The target is a bacterial GYD family protein.

Target sequence: MPTYISLINFTQKGAEAIKDGPKRLDAAKQRLRDAGAEMKAFYLVTGQYDAVSIIEAPNDEVATKLAMGTAALGFVRTQTCRAFAEDDYRKMAASL

Starting nanobody (VHH), numbered sequentially along the chain: QVQLQESGGGLVQPGGSLRLSCAASGSISSFLLMGWYRQDPGKGRELVALINKRGEIYYAGSVKGRFTISRDNAKNTVYLEMSSLKPEDTAVYYCNAWRAINDFYLLDFWGQGTQVTVSS

The predicted pose of the binder on its target:
Amino acid sequence: MPTYISLINFTQKGAEAIKDGPKRLDAAKQRLRDAGAEMKAFYLVTGQYDAVSIIEAPNDEVATKLAMGTAALGFVRTQTCRAFAEDDYRKMAASL
Amino acid sequence: QVQLQESGGGLVQPGGSLRLSCAASGSISSFLLMGWYRQDPGKGRELVALINKRGEIYYAGSVKGRFTISRDNAKNTVYLEMSSLKPEDTAVYYCNAWRAINDFYLLDFWGQGTQVTVSS
Repeated sequence: MPTYISLINFTQKGAEAIKDGPKRLDAAKQRLRDAGAEMKAFYLVTGQYDAVSIIEAPNDEVATKLAMGTAALGFVRTQTCRAFAEDDYRKMAASL
Repeated sequence: QVQLQESGGGLVQPGGSLRLSCAASGSISSFLLMGWYRQDPGKGRELVALINKRGEIYYAGSVKGRFTISRDNAKNTVYLEMSSLKPEDTAVYYCNAWRAINDFYLLDFWGQGTQVTVSS
């Protein structure tokens, strides 16, 4: 199943309601499961992003709808990247 | 509860155009994300287009440049304008919407579908 990396920033609304952040995360995890996806990891991070999550989803369309729905709630903005594991990267590079 | 009803499907020749409508029984200004899916018999639903309440849009690659999604909050309607139709666009088209019930959860709404058939 394809892997995606979600790069997350809190909006002003999200920062003001940060105490509810874990509850929103739990709801987001369930939304992913309901769509046949799964959040494999979540990290609060420092730097230009506020959080990073690793997601498995059946395809780009499911991943895109989940990202847009989450962003539409207004607590975060996300950028979602299709990711390839190291083994896939090595195979792709070897076949050049 | 809000209900979604699609209309505008039909039989059309290749290269033709159709406009699908998705009418809501309540205000669509409360929907965070609305869109169109399509389904061939025996297959899963394929995302076609999405539009959020700020007007940001996604198109599937297979329809980009040929289809246009829009929303009219005054008429409580989302549209899919389809042009340059191909036989592979033949499917049942479903309207879908997400609405927040609170800061945590989204409700998922589906219409019953409208058939689009592209053949000579």

All structures and changes in binding described here are computational predictions, and none has been checked by experiment.

The first step makes the binder mutation K53N in CDR2, and predicted affinity increases over the starting design. The lysine has no consistent partner, whereas the shorter asparagine rests against target A72 and hydrogen-bonds to its backbone. Neighbouring binder N52 also gains a hydrogen bond, to the backbone of target M68, so small polar side chains seem to suit this stretch of helix. This design becomes the reference, the best so far and the basis for the next mutations.

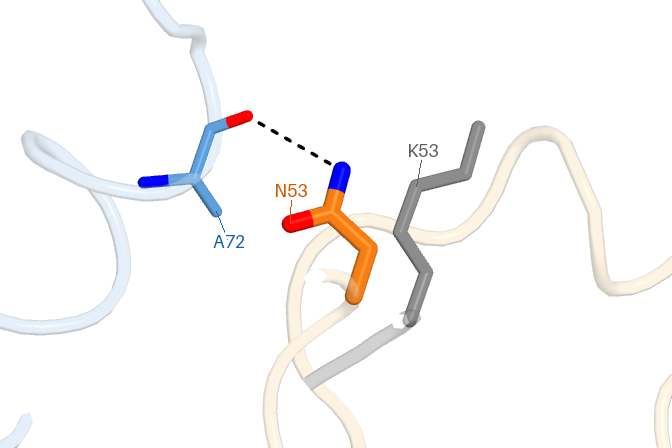
K53N is shown beside target A72, with the old side chain in gray, the new one in orange and target residues in blue. Here and below, any dashes link polar atoms that lie close in one sampled model; the description keeps to bonds found in a majority of the models.

Combining N52F in CDR2 with W98M in CDR3 is predicted to weaken binding sharply. In the reference, binder N52 sits against target M68 and A72, and binder W98 spans target R31, K65, L66 and G69. Phenylalanine cannot make the asparagine's hydrogen bond, and methionine lacks the broad ring, but the variant cannot be placed reliably and either change could be responsible.

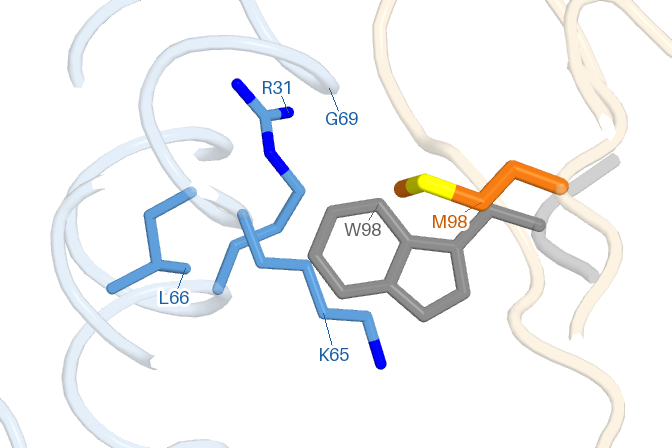
W98M is shown with target R31, K65, L66 and G69.

With L32N in CDR1 and F104L in CDR3, predicted affinity is essentially unchanged. Binder position 32 trades nonpolar contact with target A72 and L73 for a hydrogen bond to the A72 backbone. Binder L104 loses target D20 but stays against K23 and R24, and its main chain still bonds to R31. Gains and losses may cancel, and neither mutation is kept.

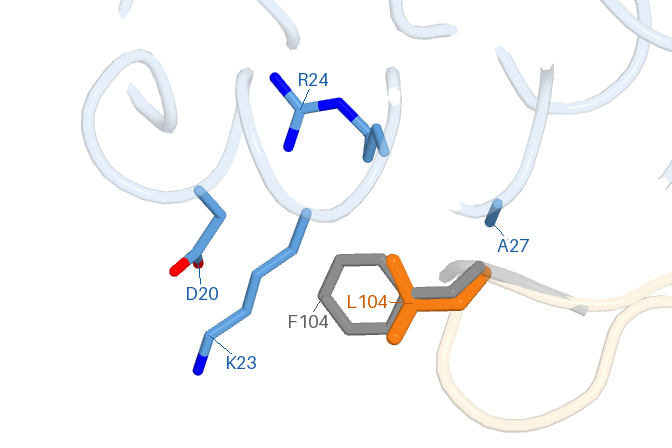
F104L is shown with target D20, K23, R24 and A27.

The CDR3 mutation D103L gives much weaker predicted binding. The binder's aspartate lies against target F75, a seemingly natural partner for leucine, yet the variant has no dependable bound structure. That contact does not explain the loss; the acidic group may help to shape or solvate the loop.

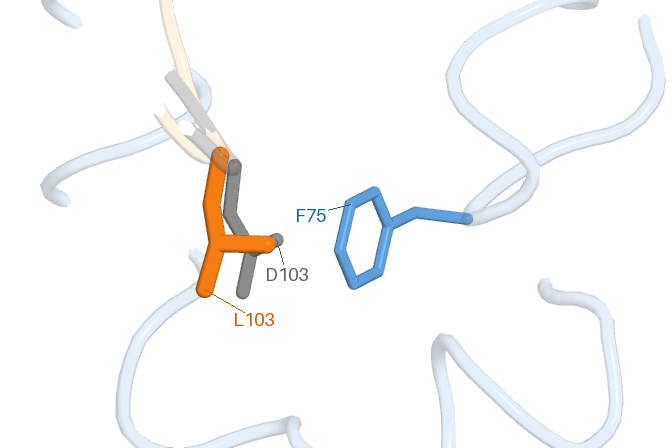
D103L is shown next to target F75.

A design carrying L33Y in CDR1 and N52W in CDR2 is expected to be a far weaker binder. Binder L33 lies against target K65 and M68, and binder N52 also meets M68. Large rings at both sites could crowd the helix, although the variant's placement is too uncertain to show this.

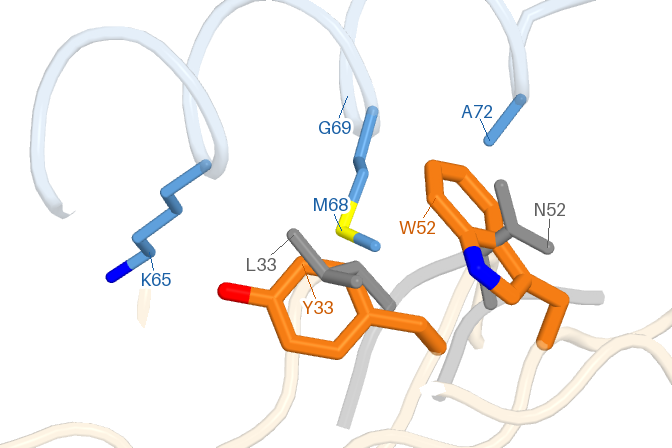
N52W and L33Y are shown with target K65, M68, G69 and A72.

Next comes R54L in CDR2, and predicted affinity is higher. The binder's arginine touches only target A71, while leucine covers both A71 and A72. These alanines form a small nonpolar patch, which plausibly suits a hydrocarbon side chain better than a long, charged one. R54L joins K53N in the reference.

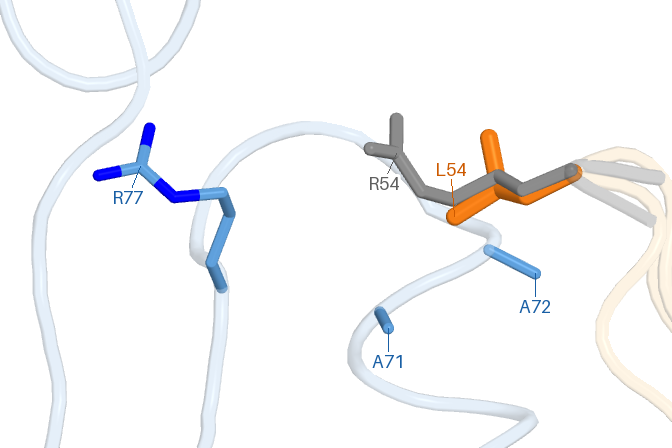
R54L is shown with target A71, A72 and R77.

Predicted affinity decreases steeply when N52Y in CDR2 is paired with L106F in CDR3. The tyrosine replaces the amide that bonds to the backbone of target M68, and the phenylalanine enlarges a side chain lying against target R31 and L73. No trustworthy complex emerges, so crowding at either site is only a possibility.

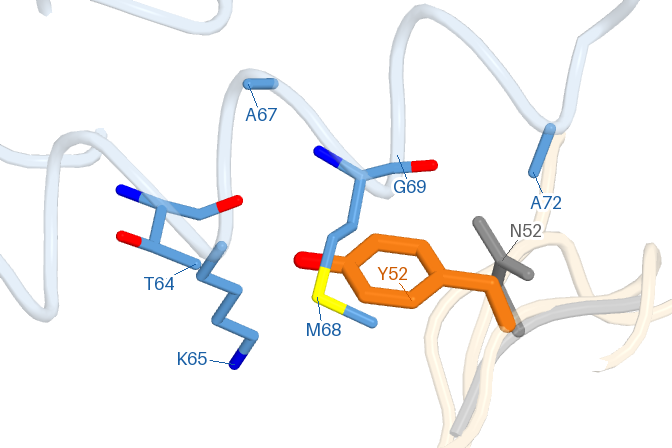
N52Y is laid onto the earlier design's pose, with target T64, K65, A67, M68, G69 and A72.

Together, L32V in CDR1 and W98E in CDR3 lower predicted affinity. Binder V32 keeps target A72 but no longer reaches L73. Binder E98 forms a salt bridge with target K65 and gives up the tryptophan's wide contact with R31, K65, L66 and G69. Both lose nonpolar surface, and this step cannot separate their effects.

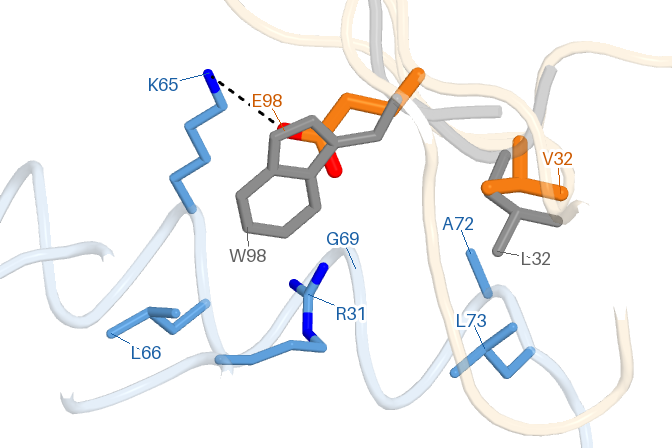
W98E and L32V are shown with target R31, K65, L66, G69, A72 and L73.

For L33I in CDR1 with N52F in CDR2, predicted binding is much weaker, and the variant's position on the target is unresolved. Isoleucine moves the branch point of a side chain that meets target K65 and M68, while phenylalanine again removes the bond to the M68 backbone. An aromatic at binder position 52 has accompanied a large predicted loss with every partner mutation, which implicates it without isolating it.

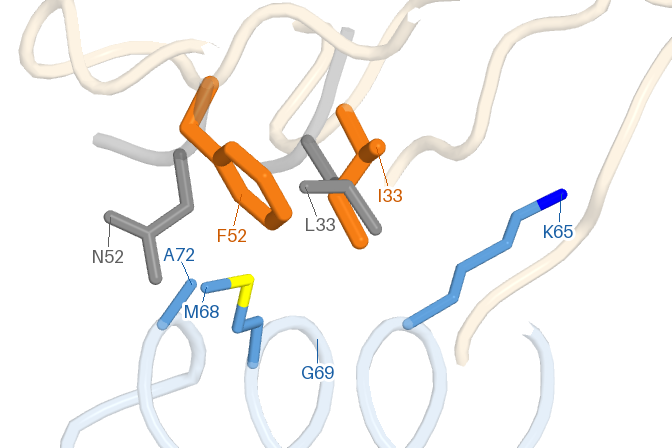
N52F and L33I are shown with target K65, M68, G69 and A72.

On its own, F104P in CDR3 is predicted to weaken binding greatly. The proline still meets target K23 and R24, exchanges D20 for A27, and keeps the main-chain bond to R31. Elsewhere, however, binder W98 loses target R31, binder D103 loses target F75, and binder L106 loses target L73. Since leucine was tolerated here alongside L32N, the likely problem is proline's constrained backbone shifting the loop.

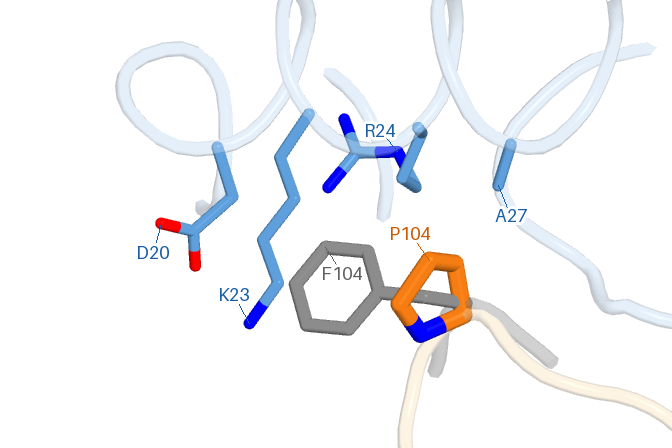
F104P is shown with target D20, K23, R24 and A27.

L50N, in CDR2, makes predicted affinity much lower. Binder L50 lies against target M68 and K65, whose long aliphatic stem offers a nonpolar surface. The variant yields no reliable structure, but a polar amide is probably a poor substitute in this greasy contact.

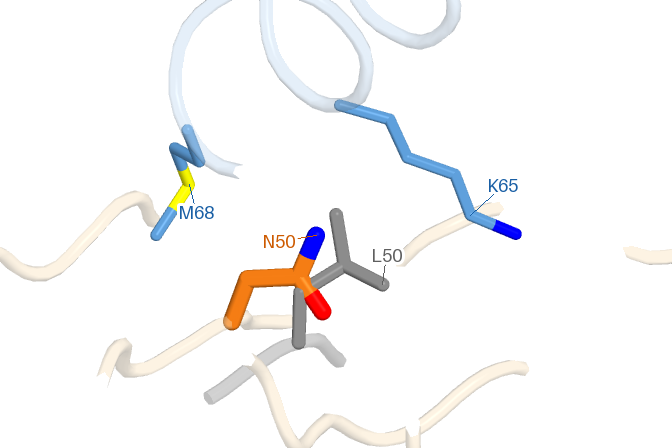
L50N is shown with target K65 and M68.

The next step tests W98E alone, and predicted affinity decreases. The binder's glutamate again pairs with target K65, in place of the ring's contacts with R31, K65, L66 and G69. This mutation is therefore enough for a loss without L32V. A salt bridge, which carries a desolvation cost, apparently cannot replace so much covered surface.

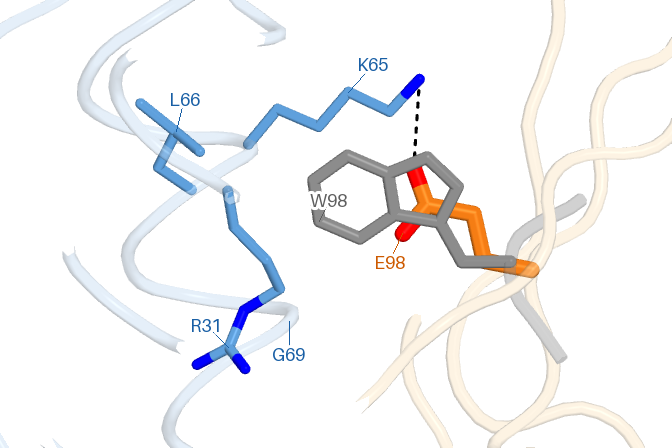
W98E is shown with target R31, K65, L66 and G69.

The adjacent CDR2 mutations L50D and I51L are expected to give a far weaker binder, and its binding mode cannot be established. Binder I51 only grazes target M68, whereas L50 lies firmly against M68 and K65. Given the L50N result, the aspartate is the likelier cause despite the nearby lysine, though I51L may contribute.

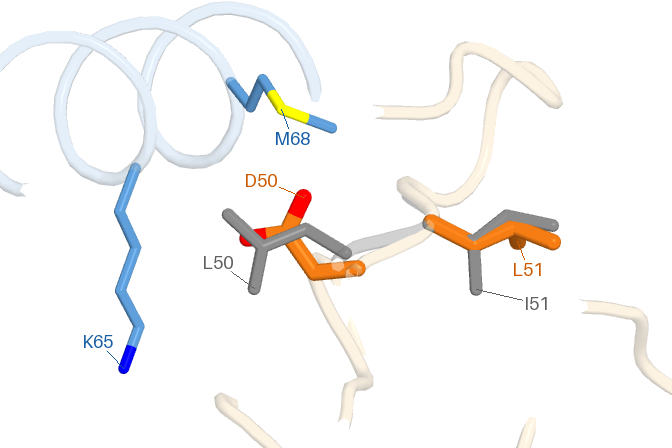
L50D and I51L are laid onto the earlier design's pose, with target K65 and M68.

Pairing L32I in CDR1 with L106V in CDR3 is predicted to strengthen binding. Binder I32 retains both target A72 and L73, which valine at that position did not, while binder V106 draws back to a light touch on target R31 and L73. These contacts offer no clear reason for the gain, and neither mutation can be credited alone. Both enter the reference.

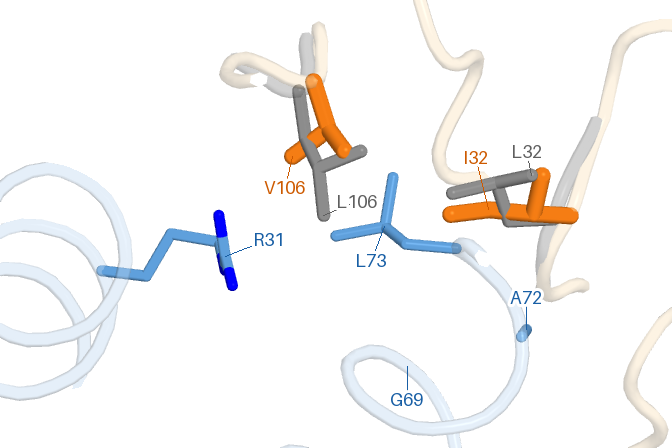
L32I and L106V are shown with target R31, G69, A72 and L73.

When W98E is combined with Y105L, also in CDR3, predicted affinity is far lower. Binder E98 once more swaps broad contact for a salt bridge to target K65, and binder L105 does not hold the tyrosine's contact with target A27. The drop exceeds that of W98E alone, but the reference has changed too, so the extra loss cannot be assigned to Y105L with certainty.

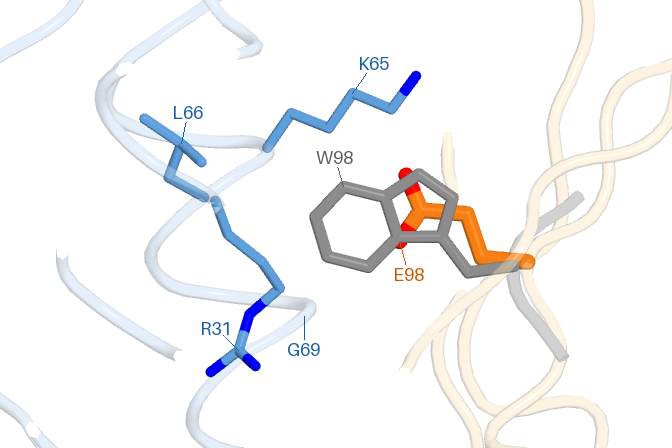
W98E is shown with target R31, K65, L66 and G69.

Y105E leaves predicted binding about the same. The binder's tyrosine rests on target A27, and the glutamate finds no lasting partner. That contact therefore seems to contribute little, at least while W98 is in place. The reference keeps its tyrosine.

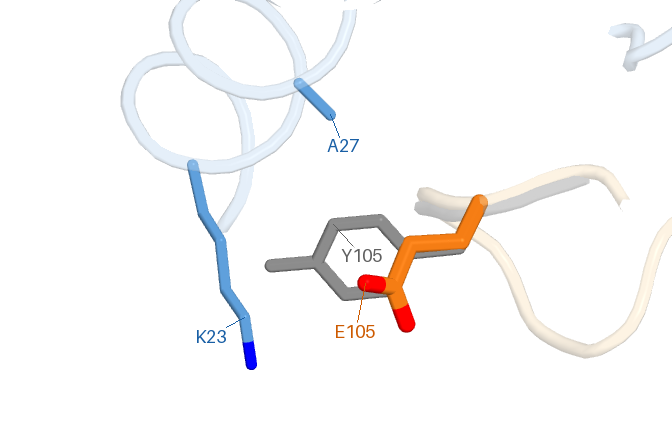
Y105E is shown with target K23 and A27.

Predicted affinity also holds steady with D103E in CDR3. The longer acid stays against target F75 and reaches R24 to form a salt bridge, but it also approaches the negatively charged target D20. Attraction and repulsion may offset each other, and the mutation is not carried forward.

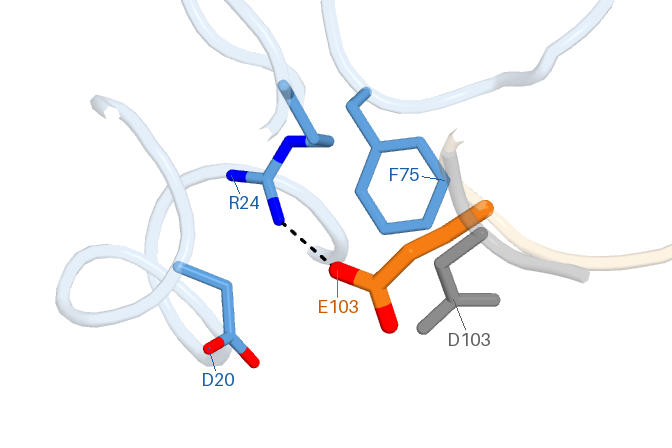
D103E is shown with target D20, R24 and F75.

With N96Y and W98Y, both in CDR3, predicted binding is weaker. Binder Y96 keeps the asparagine's hydrogen bond to target K65 and adds side-chain contact, but framework residue Y37 of the binder loses its own bond to that lysine. Binder Y98 covers target K65 and G69 without reaching R31, which binder V106 now meets more closely. Either the smaller ring or the rearrangement around K65 could account for the result.

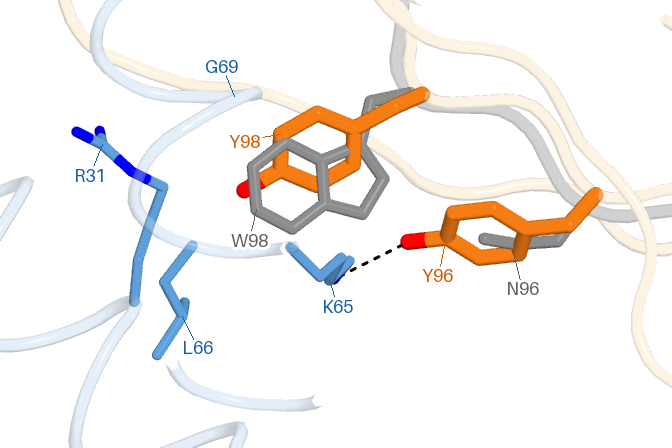
W98Y and N96Y are shown with target R31, K65, L66 and G69.

The CDR2 mutation I57L makes no appreciable difference to predicted affinity. Both isomers only brush target M68, so their difference in shape probably goes unnoticed. The reference stays as it is.

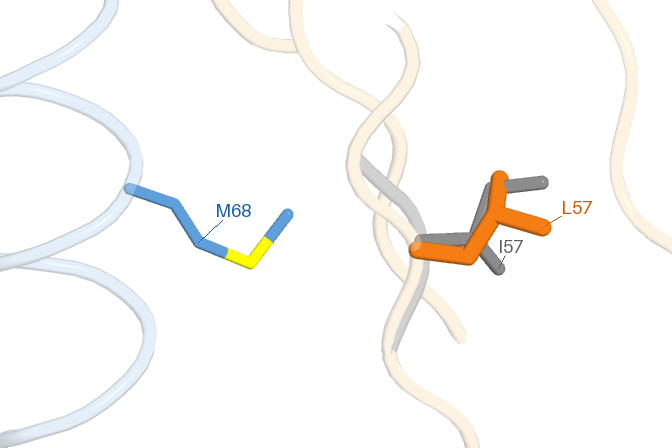
I57L is shown next to target M68.

The best design overall carries L32I, K53N, R54L and L106V. Its interface is modelled with confidence, and it is expected to be a much stronger binder than the starting nanobody.

Final sequence: QVQLQESGGGLVQPGGSLRLSCAASGSISSFILMGWYRQDPGKGRELVALINNLGEIYYAGSVKGRFTISRDNAKNTVYLEMSSLKPEDTAVYYCNAWRAINDFYVLDFWGQGTQVTVSS

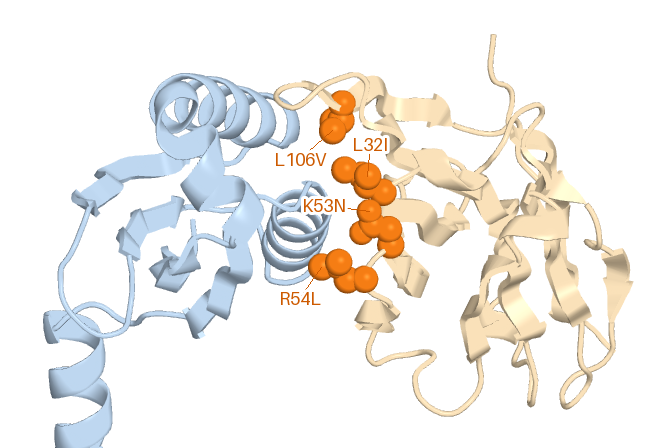
The final complex is shown with the target in pale blue, the binder in pale orange and the side chains that differ from the start as orange spheres.

The predictions favor a binder that covers the target helix from E61 to L73 with nonpolar side chains and well-placed hydrogen bonds. Binder L33 and L50 lie against target K65 and M68, and leucine at binder position 54 covers target A71 and A72. Isoleucine at binder position 32 meets target A72 and L73, and is favored in combination with valine at 106. Asparagines at binder positions 52 and 53 bond to the helix backbone, binder Y37 and N96 bond to target K65, and binder L47 and Y58 extend the contact to target E61.

In the binder's CDR3, the predictions favor tryptophan at 98 to span target R31, K65 and G69, and an acidic residue at 103 beside target F75. Position 104 suits phenylalanine, or perhaps leucine, against target K23 and R24. Binder positions 57 and 105 appear less demanding.

The binder changes to avoid on this evidence are polar residues at 50, leucine at 103, proline at 104 and, though they were only tested in pairs, aromatics at 52. The target's basic residues invite salt bridges, but neither the one made to K65 nor the one made to R24 raises predicted affinity.